Minibinder variants against ribosomal protein uL10

A lysine at the head of a stretch rich in leucine and valine marked the binding site on the target, large ribosomal subunit protein uL10 from Clostridia. The binder was a three-helix minibinder of 64 residues. All structures and effects on binding were computed, not measured, and may be mistaken.

Target sequence: MASKAVFEQKQQIVEEIKTKVKAAKSMVIVDYKGITVKNDTELRAKMREANVEYKVLKNKLVKIALNQLGYTELDKDLEGTTAISFAMGDLVAPAKIIIEAMGKYNKLSIKSGMVEGKPITAAGVKELAELPPKEVLVARVLGMLLAPISGLARVLSGTVGGLAIALKQIADNK

Starting binder: DEAMERIQDRLERLMVRIIIAKHNGSEDPDDLLRELREIVEELAEVQGGDAYEPAIEQIDELLS

Below, residues numbered up to 64 belong to the binder, and those from 90 upward to the target. At the start, binder helix 1 ran from a salt bridge between Asp9 and that lysine, Lys134, to another between Lys22 and Glu127, with hydrophobic contacts along the way. Helices 2 and 3 covered Leu142, Leu145 and nearby residues. Each variant was made from the parent, the best design up to that point.

Ser26→Gln + Leu33→Ala left predicted binding about the same. Loop residue 26 lost a faint contact with Lys118. In helix 2, Leu33 had rested against Leu163, whereas alanine only grazed Ile170, which suggested that the leucine was dispensable. Neither mutation was kept.

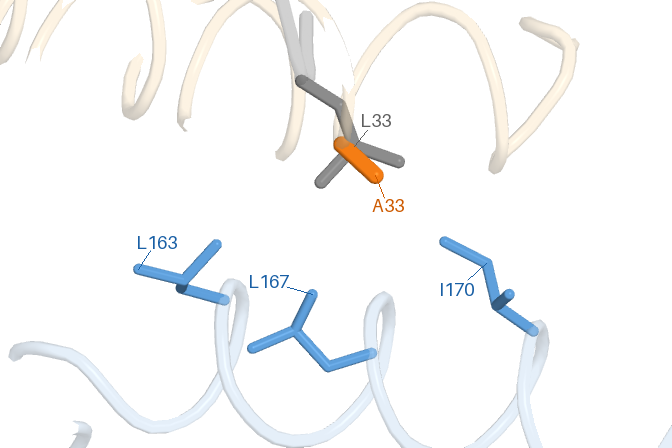
Leu33→Ala near target Leu163, Leu167 and Ile170, with the old side chain gray, the new one orange and target residues blue. The close-ups each come from a single predicted structure, whose polar contacts are dashed; some don't hold up in repeat predictions, and the text doesn't count them.

With Lys22→Asp + His23→Asp, predicted binding hardly moved, and the parent stayed. Asp22 replaced the salt bridge to Glu127 with a like-charge pairing. Asp23 gave up histidine's hydrogen bond to Glu127 but bonded to the backbone and side chain of Thr121. A loss and a gain may have cancelled.

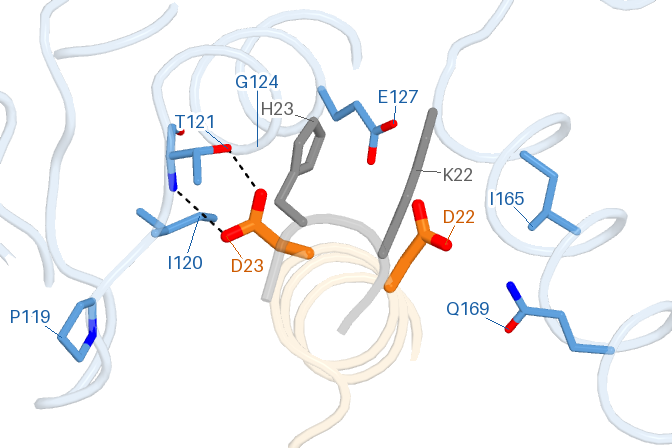
Lys22→Asp + His23→Asp with target Ile120, Thr121 and Glu127.

Leu33→Phe + Gln58→Glu weakened predicted binding. In the parent, Leu33 touched Leu163, while Gln58 in helix 3 hydrogen-bonded to the Leu145 backbone. The variant could not be placed reliably, so its contacts offered no explanation. Glutamate cannot donate a hydrogen bond as glutamine can, but the ring at 33 might equally have been responsible.

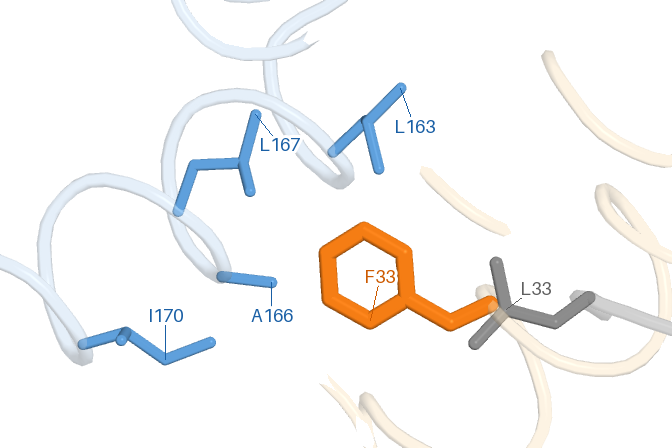
Leu33→Phe with target Leu163, Ala166, Leu167 and Ile170.

Asp9→Glu + Leu36→Val also gave weaker predicted binding. The pair lengthened the acid that bridged to Lys134 and shortened a helix 2 side chain that reached Leu145. The modelled complex was too uncertain to show which mattered.

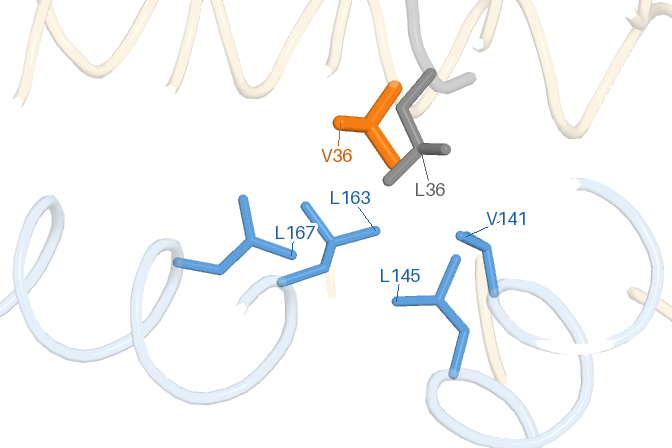
Leu36→Val with target Val141, Leu145, Leu163 and Leu167.

For Gln8→Leu + Val16→Trp, predicted binding was far weaker. Gln8 had lain along Lys134 and Glu135, and Val16 had nestled among Leu91, Val115 and Leu128. Tryptophan may have been too large for that space, though no dependable structure emerged and the mutations were not tried separately.

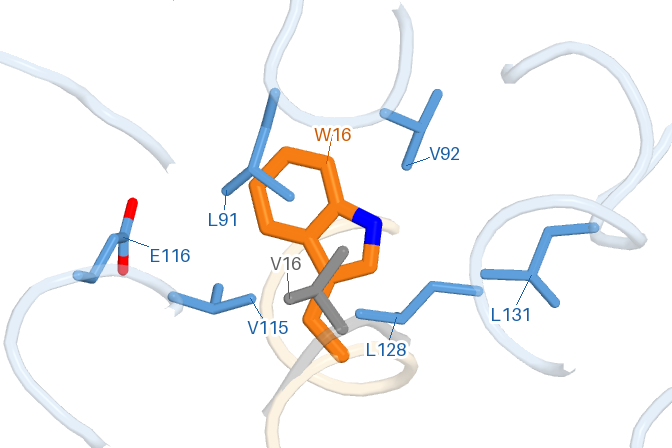
Val16→Trp with target Leu91, Val115 and Leu128.

Ile18→Leu + Ala55→Leu was predicted to bind more weakly than the parent, still the starting design. Ile18 had met Leu163, Ala164 and Leu167, and Ala55 had sat against Leu145. Both positions stayed hydrophobic, pointing to shape or size as the cause, but the variant's placement was unresolved.

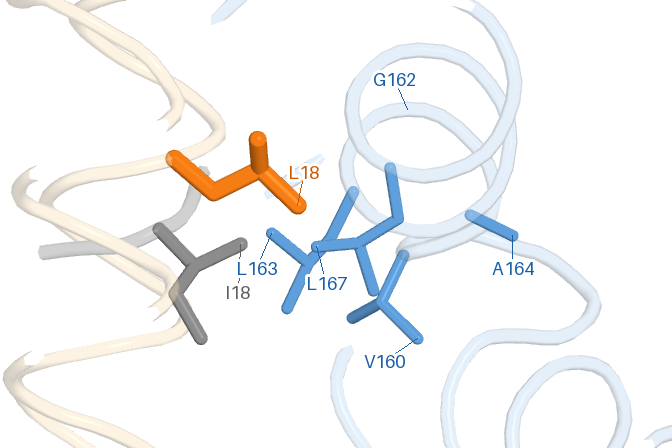
Ile18→Leu with target Leu163, Ala164 and Leu167.

Gln8→Ser + Glu12→Trp made little difference to predicted binding and was set aside. Trp12 removed a negative charge near Asp90 and added contacts with Val92 and Leu131, while Ser8 touched Val138 instead of Lys134 and Glu135. The binder shifted, gaining salt bridges from Glu5 to Lys134 and Asp30 to Lys174. Contacts lost by Asp9, Leu11 and Met15 may have offset those gains.

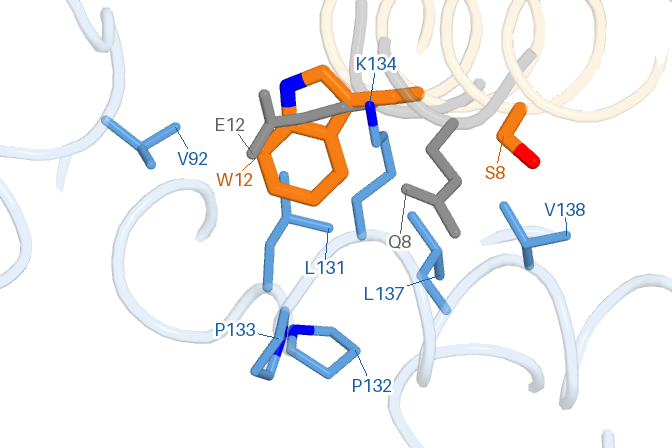
Gln8→Ser + Glu12→Trp with target Val92, Leu131, Lys134 and Val138.

His23→Glu + Gln58→Arg strengthened predicted binding, and this variant became the parent. Glu23 exchanged the hydrogen bond to Glu127 for bonds to the Thr121 side chain and the backbone of Thr121 and Gly124. These residues lie at the start of a target helix, where free backbone amides suit a carboxylate. Arg58 kept the bond to the Leu145 backbone, added one to the Ala147 backbone, and lay against Leu145 and Ile149. Arginine's reach and multiple donors fit such a cluster of carbonyls, although this variant alone could not apportion the credit.

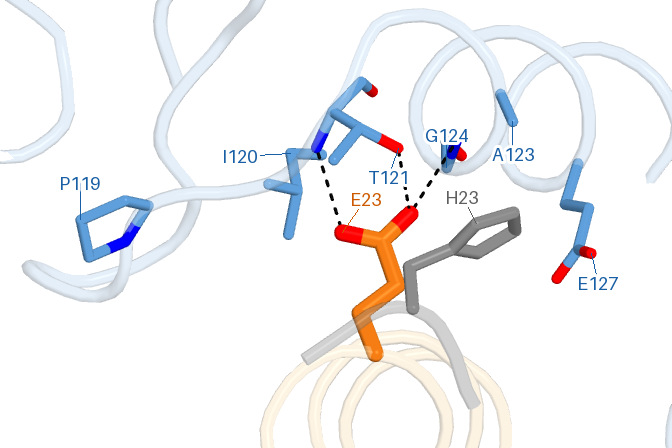
His23→Glu with target Ile120, Thr121, Gly124 and Glu127.

After Arg13→Lys + Leu33→Ile, predicted binding was essentially unchanged, and the parent was retained. Lysine preserved the salt bridge to Glu116. Isoleucine only brushed Leu167, where leucine had made fuller contact, again suggesting that close packing at 33 was not essential.

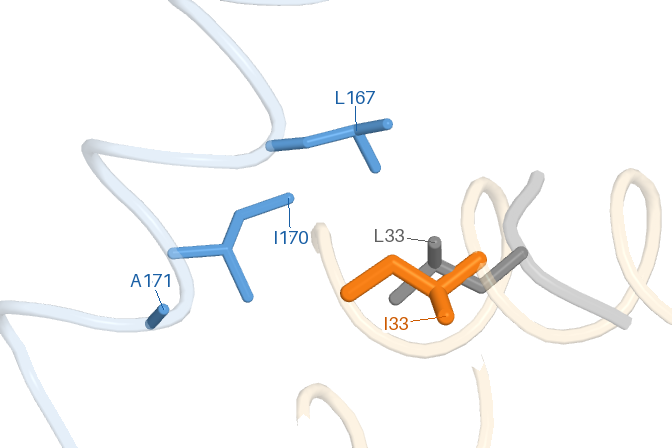
Leu33→Ile with target Leu167, Ile170 and Ala171.

Ile19→Tyr + Pro29→Tyr led to weaker predicted binding. Ile19 had fitted against Gly124, Glu127 and Leu128. Tyrosine left Gly124 and Leu128, reaching Leu131, Gly162 and the Thr159 backbone. Tyr29 kept proline's contact with Ile170 and added Ala166 and a hydrogen bond to Gln169. However, Ile20, Lys22 and Glu23 all lost interactions, so the larger rings may have unseated the end of helix 1.

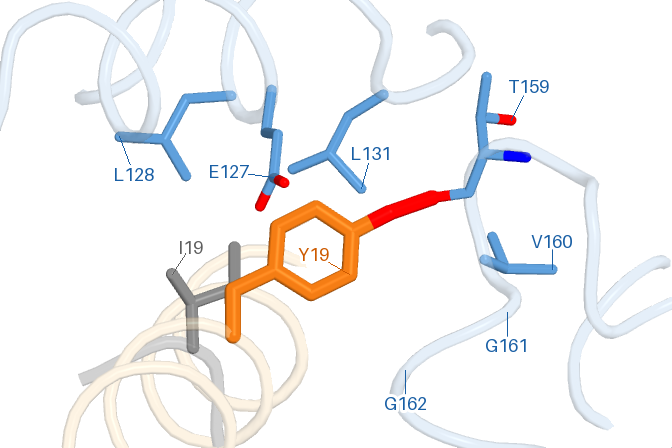
Ile19→Tyr with target Glu127, Leu128, Leu131 and Thr159.

With Met15→Trp + Asn24→Ile, predicted binding weakened. Tryptophan retained methionine's contacts with Leu131, Leu137, Val141 and Leu163 and added Pro132 and Val160, while residue 24 had no lasting target contact in either form. Elsewhere Gln8 parted from Glu135 and Ile20 from Ile120. The contacts did not clearly explain the result, though flexible methionine may have fitted better than a rigid ring.

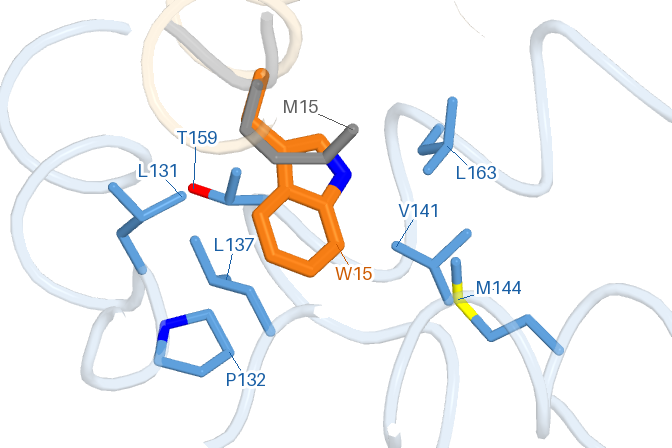
Met15→Trp with target Leu131, Pro132, Leu137, Val141 and Leu163.

Gln8→Ile + Arg58→Lys likewise came out weaker in predicted binding. Ile8 stayed against Lys134 but lost Glu135. Lys58 made neither of arginine's backbone hydrogen bonds and scarcely reached Leu145. Positive charge alone therefore seemed insufficient at 58, although the mutation at 8 could have contributed.

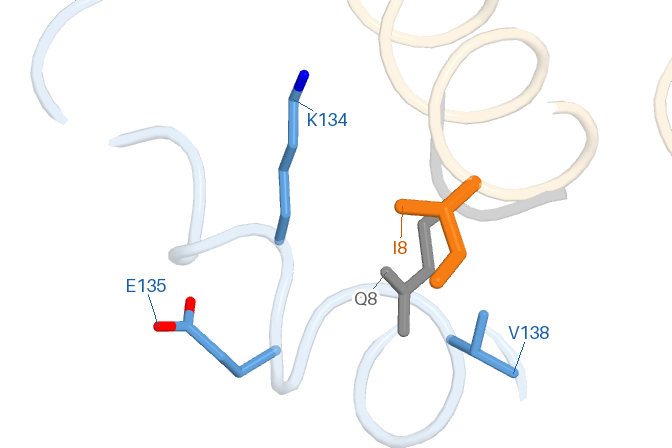
Gln8→Ile with target Lys134, Glu135 and Val138.

Val40→Phe + Glu53→Gln produced stronger predicted binding, and both mutations were carried forward. Valine in helix 2 had touched only Leu142, whereas phenylalanine spread across Val141, Leu142 and Leu145. Fuller coverage of this hydrophobic patch was the likelier cause, since residue 53 made no persistent contact before or after, but removing its charge may also have helped.

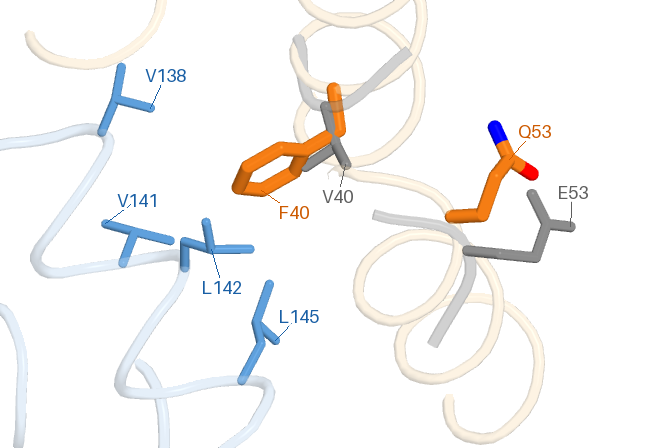
Val40→Phe + Glu53→Gln with target Val138, Val141, Leu142 and Leu145.

Against this new parent, Gln8→Val + Ile18→Phe showed weaker predicted binding. Val8 still met Lys134, and Phe18 added Ala166 to the contact with Leu163. Meanwhile Lys22 lost Ala166, Met15 lost Leu137, and Asp9 no longer leaned on Lys134. The ring may have displaced its neighbors, or valine, a poor helix former, may have unsettled helix 1.

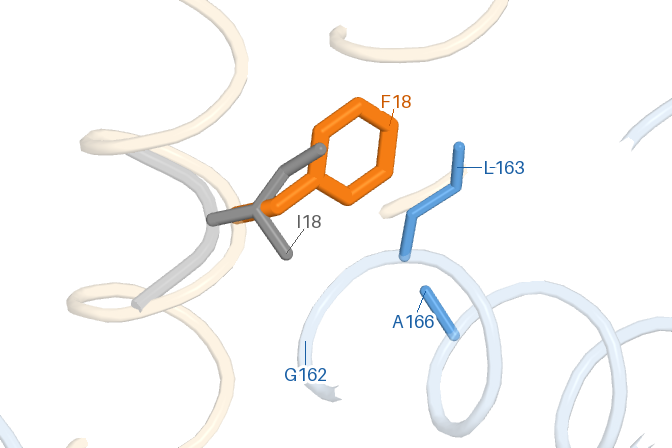
Ile18→Phe with target Gly162, Leu163 and Ala166.

Glu23→His + Ser64→Gln was roughly neutral for predicted binding, so the parent kept Glu23. The restored histidine traded the bonds to Thr121 and Gly124 for its original bond to Glu127, and residue 64 stayed clear of the interface. The two arrangements at 23 appeared comparable, which suggested that the earlier gain had owed more to Arg58.

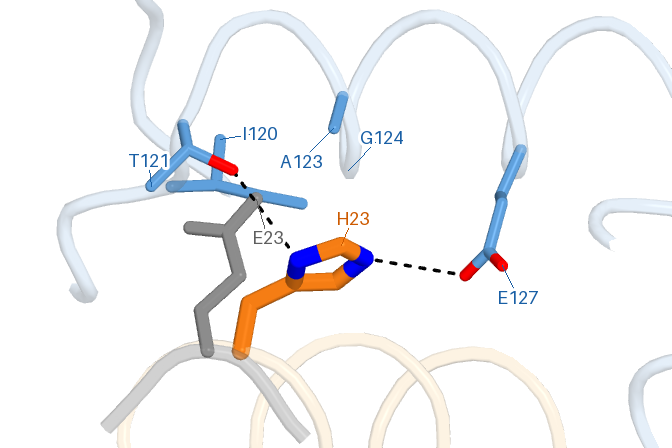
Glu23→His with target Thr121, Ala123, Gly124 and Glu127.

Asp1→Ser + Pro54→Met made predicted binding stronger, and both were kept. Proline had only skimmed Leu146, but methionine settled against it, and nearby Ala51 gained contact with Leu142. Replacing proline may also have steadied helix 3. Residue 1 had no stable target contact either way, so position 54 was the more plausible source, though it was not isolated.

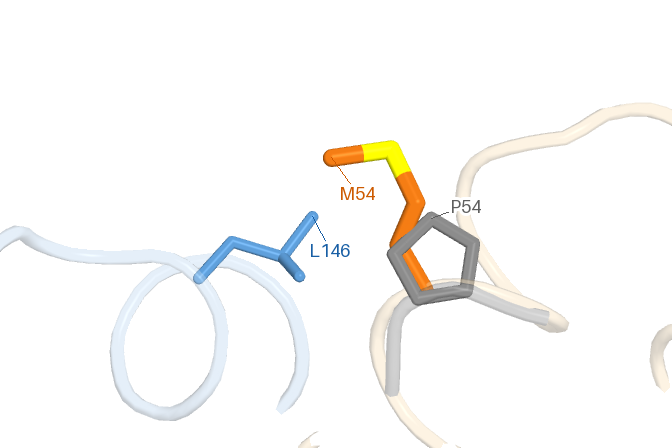
Pro54→Met with target Leu146.

That variant was the best overall, with far stronger predicted binding than the start and a confidently modelled interface. It carried Asp1→Ser + His23→Glu + Val40→Phe + Glu53→Gln + Pro54→Met + Gln58→Arg.

Final binder: SEAMERIQDRLERLMVRIIIAKENGSEDPDDLLRELREIFEELAEVQGGDAYQMAIERIDELLS

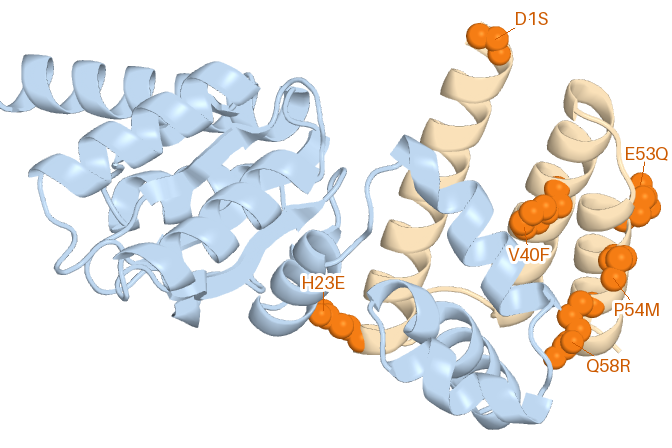
The final complex, with the target pale blue, the binder pale orange and side chains that differ from the start as orange spheres.

The predictions favored a binder whose helix 1 presented medium-sized hydrophobic side chains (Leu11, Met15, Val16, Ile18 and Ile19), flanked by Asp9 and Lys22 pairing with target Lys134 and Glu127. On helices 2 and 3 they favored an aromatic ring at 40 over Val141, Leu142 and Leu145, methionine at 54 against Leu146, and arginine at 58 bonding to the backbone of Leu145 and Ala147. Position 23 accepted either glutamate or histidine as a hydrogen-bonding residue, and 33 tolerated alanine or isoleucine.

The main things to avoid, by these predictions, were aromatic side chains at 15, 16, 18 and 19, even where they added contacts, and lysine or glutamate at 58. Hydrophobic replacements for Gln8 also appeared only in variants with weaker predicted binding. Because every variant carried a pair of mutations, each single-position preference remained an inference.